Biochemist: The target is a GPW/gp25 family protein from Hyphomicrobiales: MQIAFPYTFDANRSTALAIGPAHVRQMLEQLLFTMPGERVNRPDFGCGIQRMVFAPQSTEVMATLQALVESEIHRWMGDVISLRKLEVFSEDATLRVLLEYQLPRDNTVRAERFERTV

The starting design is a 66-residue minibinder: SILMLFLEAMSAETTEEKVRAIRQLMEALRQSDIADSPQVQKFLSDLSSKLAEAERQLAEEEAANN

Modelled complex:
């Protein structure tokens, strides 16, 4: 199960290795919860989505956020997964992210959940 | 990126920062692939109202400092 460095997010090498669901979850978690500027080599990497826990929960705000996060997933992971569905919402101090995706060689739809409490 | 502008607008601390961040976000959203979405258009409308309010507040703050 050892793949030497597929966790290093490098766009020119992200498709070179077989990527399983556990690795996809780790990549998604890093992308969603890394603050922009946190990575020296990729300062525009990361959504910092936990900052949205205090955002207004209006339909249009959350729909706009979801579209922007989908764009980031496509930018950084578009050759790793096919994103099927993304929902982002917060309740009190907890941010929740639900998503569904497929791997390139797998027709099974997979789901992931992430939560962050402030 | 537009997401970074979005986050900056949500977390602005001063009125001047809020005005700047909302202007940048609105311009970026209008040029984006998602601009035609009804939800994004409503968000832009709400941002326009927030911008007008923030600009009025900034003018008041500048007058008070002179």

Where do they meet?

Structural biologist: Every structure and outcome here is computed, with no experimental check. The site is a mostly helical, hydrophobic patch around target C47, M52, L65 and L68, bordered by charged R51 and E60. The binder covers it mainly with helices 1 and 3.

Biochemist: The start is our running best. What does changing the binder by F43L+D46Q do?

Structural biologist: Predicted binding is far weaker. In helix 3, F43 rests against target E60, V61 and T64, while D46 sits near that glutamate's negative charge. Glutamine should ease the repulsion, so losing the ring is the likelier cause, but there is no reliable pose to inspect.

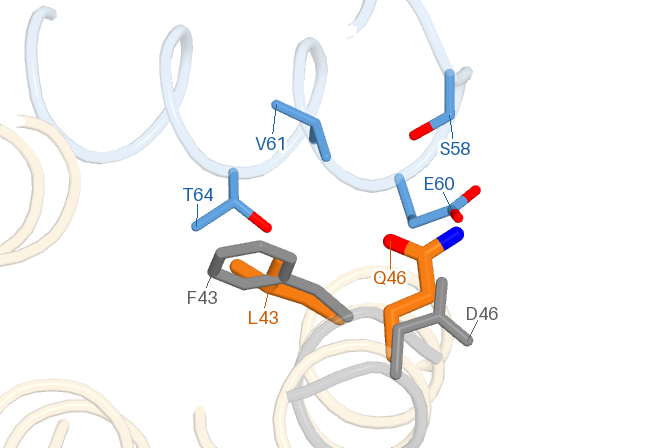
F43L+D46Q overlaid on the earlier pose, with old side chains gray, new ones orange, and target E60, V61 and T64 blue. Only one of the repeated predictions is pictured each time, with dashes for its possible hydrogen bonds; the description keeps to bonds found in a majority of the models.

Biochemist: And L3V+F6Y+E8R+I34V?

Structural biologist: It scores far below the start, with no dependable placement. Binder L3, F6 and loop residue I34 converge on target L68, while binder E8 only grazes target R51. Shortening two hydrophobic side chains and adding a hydroxyl may spoil that cluster.

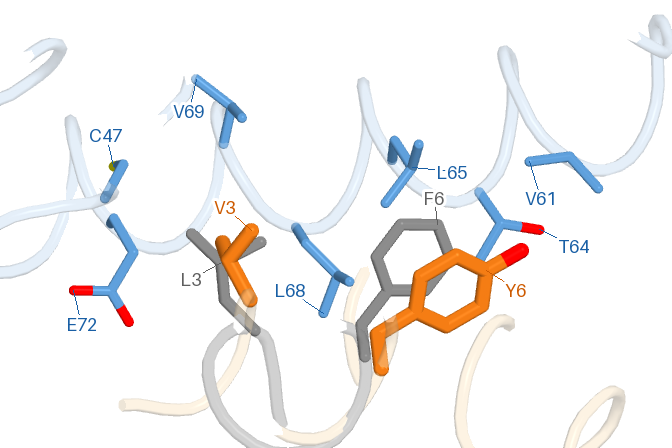
F6Y+L3V beside target C47, T64, L65 and L68.

Biochemist: What about L3Q+L7R+K42L+F43Q?

Structural biologist: By the model, it is much less likely to bind. Binder L3 covers target C47 and L68, L7 meets target R51 and M52, and K42 and F43 touch target E60. The new arrangement is uncertain, but three hydrophobic contacts turn polar, and arginine could repel target R51.

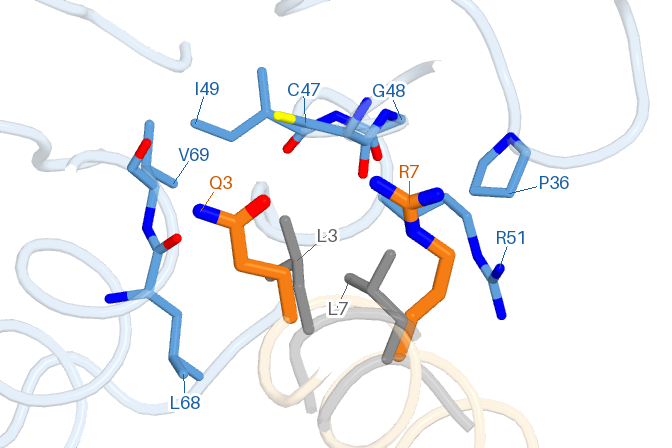
L3Q+L7R on the earlier pose, near target C47, R51 and L68.

Biochemist: How does Q39F+F43L fare?

Structural biologist: Predicted binding is weaker. In helix 3, position 39 trades target A63 for T64, A67 and L68, but L43 keeps only target T64. Binder F6 also loses target M52, I34 loses target A67, and S11 loses its hydrogen bond to target R51. The new ring apparently cannot compensate.

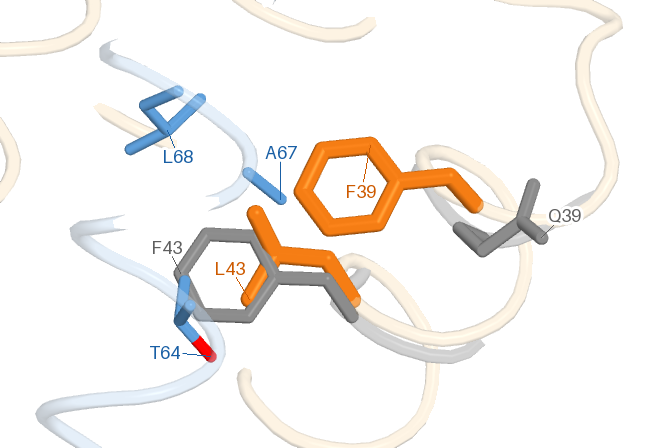
Q39F+F43L with the old binder laid onto the new pose, beside target T64, A67 and L68.

Biochemist: And F43M+D46E?

Structural biologist: That scores far below the running best and cannot be placed reliably. Methionine lacks the flat ring that lies against target V61 and T64, and glutamate keeps the negative charge near target E60. Either could contribute.

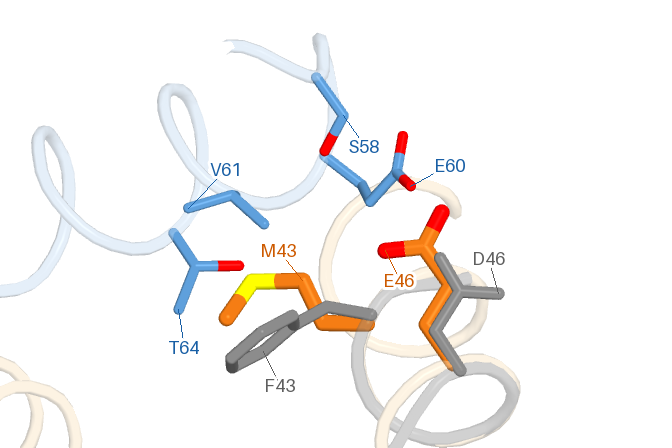
F43M+D46E on the earlier pose, near target E60, V61 and T64.

Biochemist: What happens with L3P+F6M+V40T+D46N?

Structural biologist: Predicted binding is much weaker, leaving the pose uncertain. Proline may disturb the start of helix 1, and methionine replaces the ring against target M52, T64, L65 and L68. Binder V40 and D46 are more peripheral, though their effects are not separated.

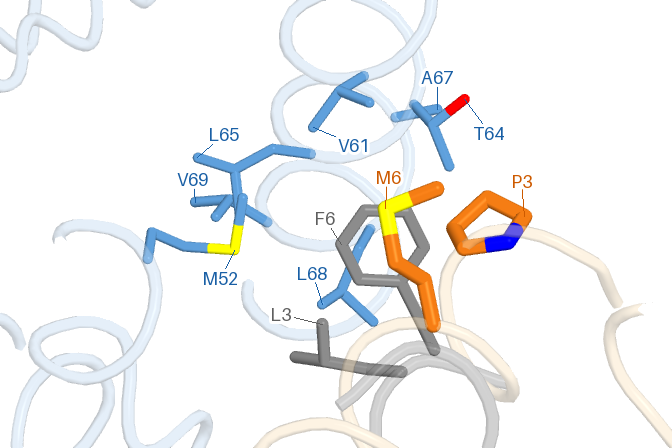
F6M+L3P among target M52, T64, L65 and L68.

Biochemist: How about I2M+F6W+E8Q+V40A?

Structural biologist: It is far less likely to bind, by the model, and has no clear placement. Binder I2 touches target L68, while E8 and V40 only brush the target. Tryptophan may be too bulky for the space F6 fills.

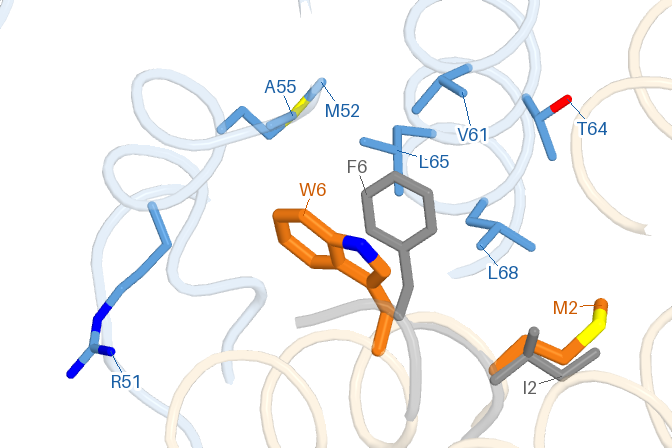
F6W+I2M near target M52, L65 and L68.

Biochemist: And I2T+S11A?

Structural biologist: Predicted binding is stronger, making this the running best. In helix 1, threonine keeps the contact with target L68, and A11 rests against target R51 in place of serine's hydrogen bond. Binder L3 gains target V69, L29 gains target L68, and L7 exchanges target R51 for C47. The helix may settle better onto the hydrophobic patch, though neither change is isolated.

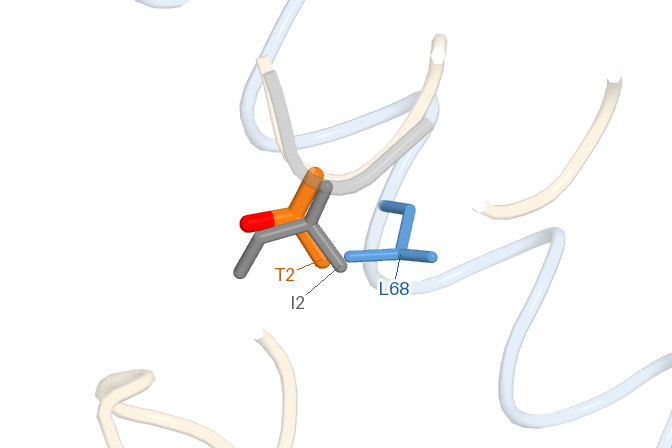
I2T beside target L68.

Biochemist: From there, what does L3F+F6Y+L29F+K42R do?

Structural biologist: It scores far below the running best, without a trustworthy pose. Binder L3, F6 and helix 2's L29 all touch target L68, so enlarging them together may crowd it. K42R keeps the charge but could alter a salt bridge to target E60.

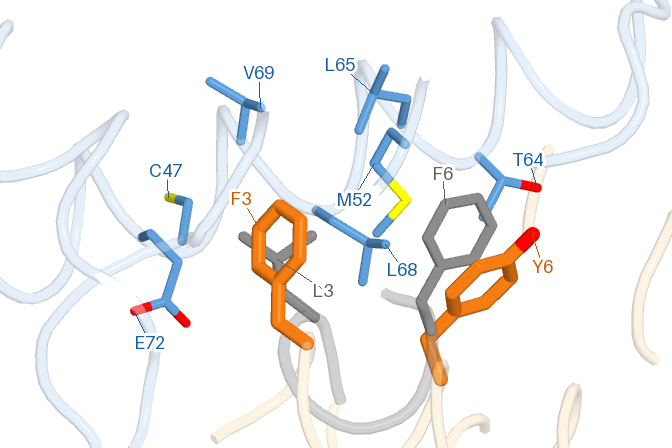
L3F+F6Y near target C47, M52, L68 and V69.

Biochemist: What of S1H+M4R+L7Q+F43K?

Structural biologist: Predicted binding is far weaker, and the new contacts are unclear. Binder S1 is marginal, but M4 lies against target P36 and D44, L7 against target C47, I49 and M52, and F43 against target E60, V61 and T64. Polar replacements probably sacrifice packing, whatever attraction lysine has for target E60.

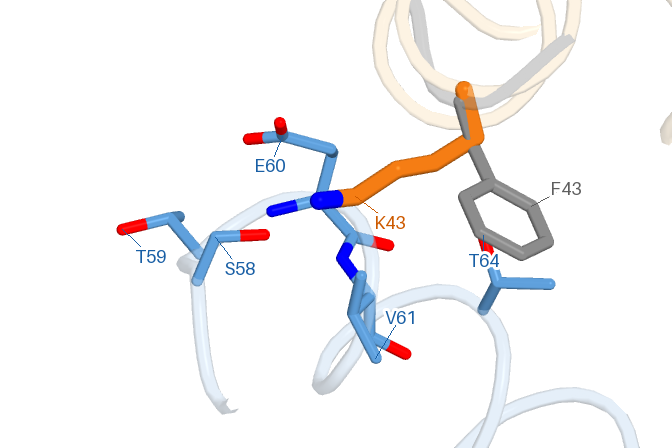
F43K on the earlier pose, beside target E60, V61 and T64.

Biochemist: And E27D+E62R?

Structural biologist: Predicted binding is essentially unchanged, so neither is kept. These positions, in helices 2 and 3, make no lasting target contact before or after.

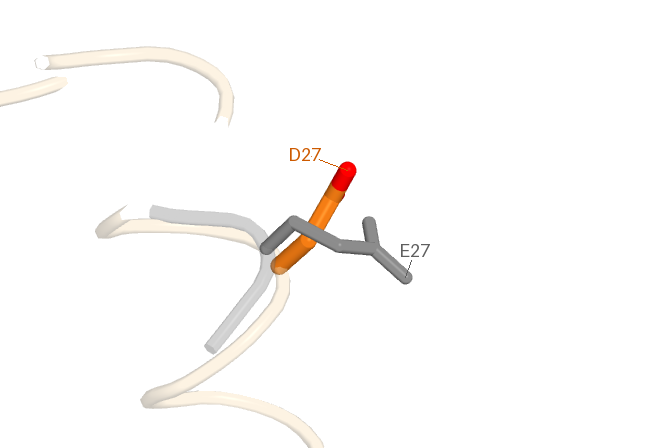
E27D, with no target residue close enough to draw.

Biochemist: How does T2I+F6W+F43H+K50F compare?

Structural biologist: The model finds it much less likely to bind and gives no firm pose. Position 2 reverts beside target L68, and binder K50 only skims target P56. Altering both phenylalanines around target T64 seems the likelier problem, as one grows bulkier and the other more polar.

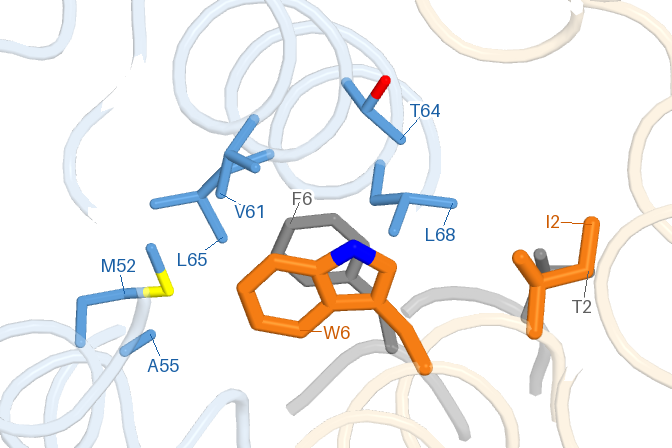
F6W+T2I near target M52, T64 and L68.

Biochemist: What about M4T+Q24R+D46S+E60A?

Structural biologist: It scores above the running best, and all four changes carry forward. Binder T4 keeps target P36 but leaves D44, while S46 removes the like charge near target E60. The binder's own positions 24 and 60 make no steady contact either way. Reduced repulsion is plausible, but no single change can take the credit.

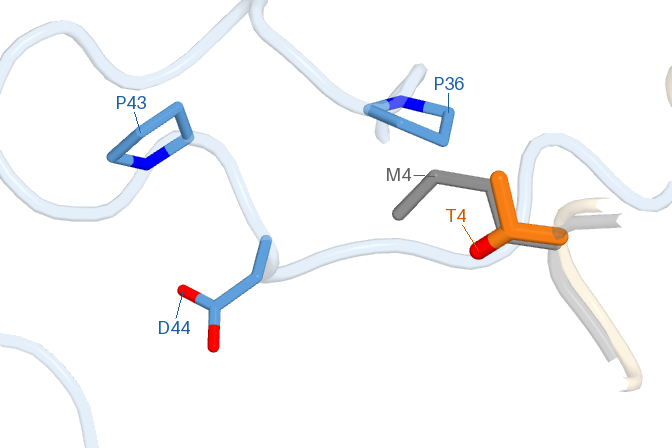
M4T with target P36, P43 and D44.

Biochemist: And A28G+S48E?

Structural biologist: It scores about level with the running best and is not kept. Neither position, in helices 2 and 3, engages the target before or after. Binder F6 gains target V61 without evident benefit.

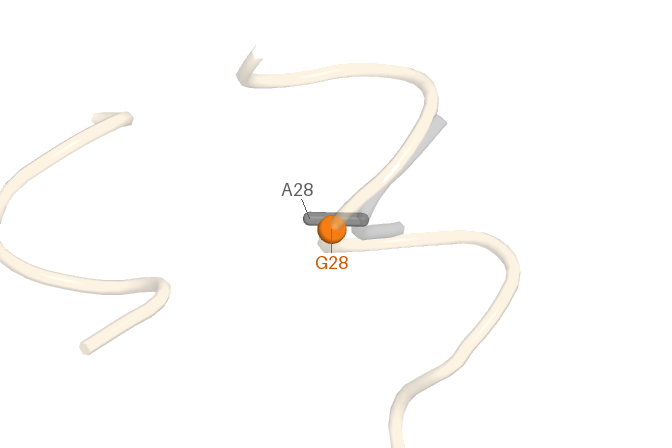
A28G, with no target residue near enough to show.

Biochemist: What comes of F6Y+L7V+M10L+F43Y?

Structural biologist: Predicted binding is much weaker, with no settled pose. Both interface rings acquire hydroxyls that may be costly to bury. Valine shortens the reach toward target C47, I49 and M52, and M10L reshapes the side chain meeting target A55.

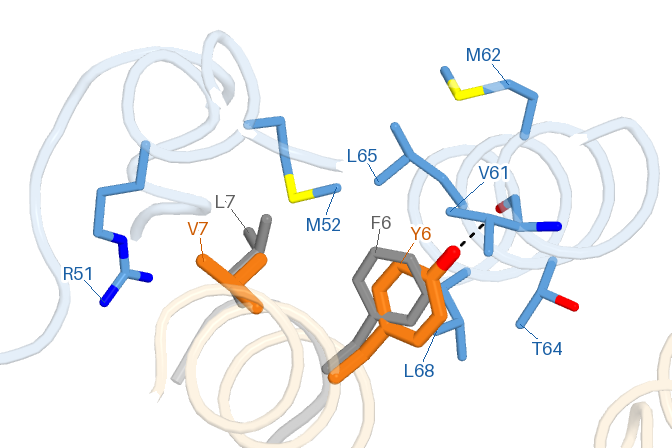
F6Y+L7V near target R51, M52, L65 and L68.

Biochemist: And F6Q+E8D?

Structural biologist: It falls far below the running best, and its placement is unreliable. Binder E8 hardly reaches target R51, so I suspect the exchange of F6's ring for a polar amide beside target M52, L65 and L68.

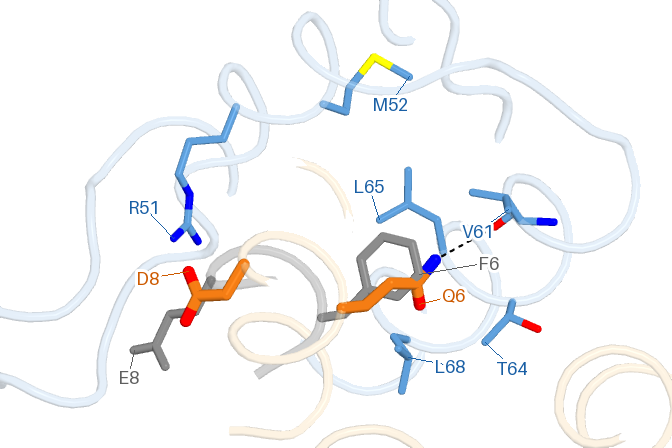
F6Q+E8D beside target R51, M52, L65 and L68.

Biochemist: How does L3I+M10F do?

Structural biologist: By the model, it is less likely to bind. Binder I3 keeps leucine's partners, and F10 extends from target A55 to M52 and P56. However, binder L7 trades target C47 and I49 for G48, and S1 loses a hydrogen bond to target E72. A local gain may unsettle the rest of helix 1.

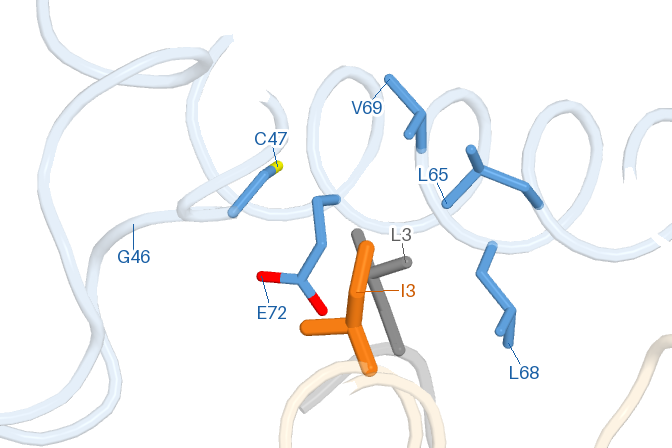
L3I among target C47, L68, V69 and E72.

Biochemist: What about T2D+L29M?

Structural biologist: Predicted binding is weaker. Binder T2 rests on target L68, which aspartate only grazes, while position 29 brushes target T64 and L68 either way. A carboxylate probably suits that leucine less than threonine's methyl group does.

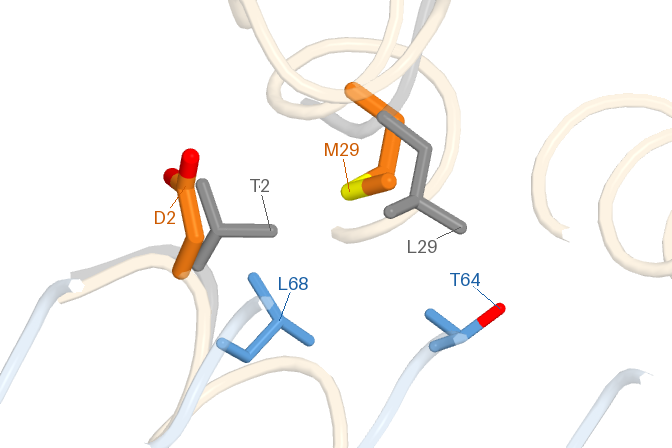
L29M+T2D beside target T64 and L68.

Biochemist: And L7K+F43D?

Structural biologist: This round scores far below the running best, with no credible pose. Lysine brings charge to the position facing target C47, I49 and M52, while aspartate removes a ring and may repel target E60.

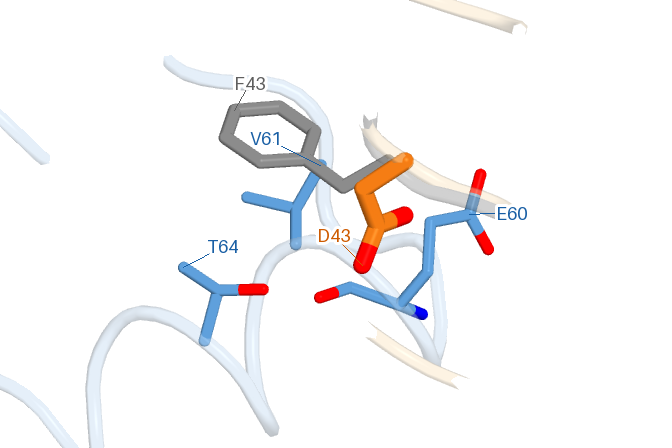
F43D on the earlier pose, near target E60, V61 and T64.

Biochemist: Which design is best overall?

Structural biologist: The one carrying I2T+M4T+S11A+Q24R+D46S+E60A. Its predicted binding is far stronger than the start's, and its interface is confidently modelled.

Its sequence is: STLTLFLEAMAAETTEEKVRAIRRLMEALRQSDIADSPQVQKFLSSLSSKLAEAERQLAAEEAANN

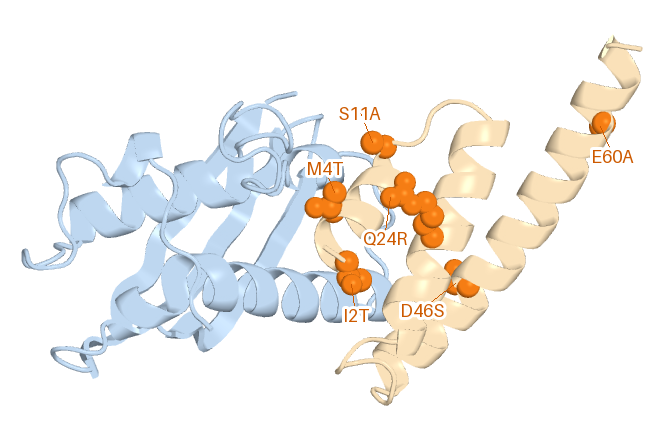
The final complex, with the target pale blue, the binder pale orange, and side chains that differ from the start as orange spheres.

Biochemist: So what does this target want from a binder?

Structural biologist: The predictions favor a closely fitted hydrophobic face. On helix 1, that means leucine at 3 against target C47, L68 and V69, phenylalanine at 6 against target M52, T64, L65 and L68, and leucine at 7 against target C47, I49 and M52. Helix 3 adds phenylalanine at 43 over target E60, V61 and T64.

Around these, the favored binder has small T2, T4 and A11, with M10 on target A55 and I34 on target A67 and L68. Its S1 hydrogen-bonds to target E72, its K42 forms a salt bridge with target E60, and its position 46 is neutral. Since changes come in groups, individual preferences are inferences, but the predictions argue against polar, charged or resized side chains at binder positions 3, 6, 7 and 43, and against negative charge beside target E60 or L68.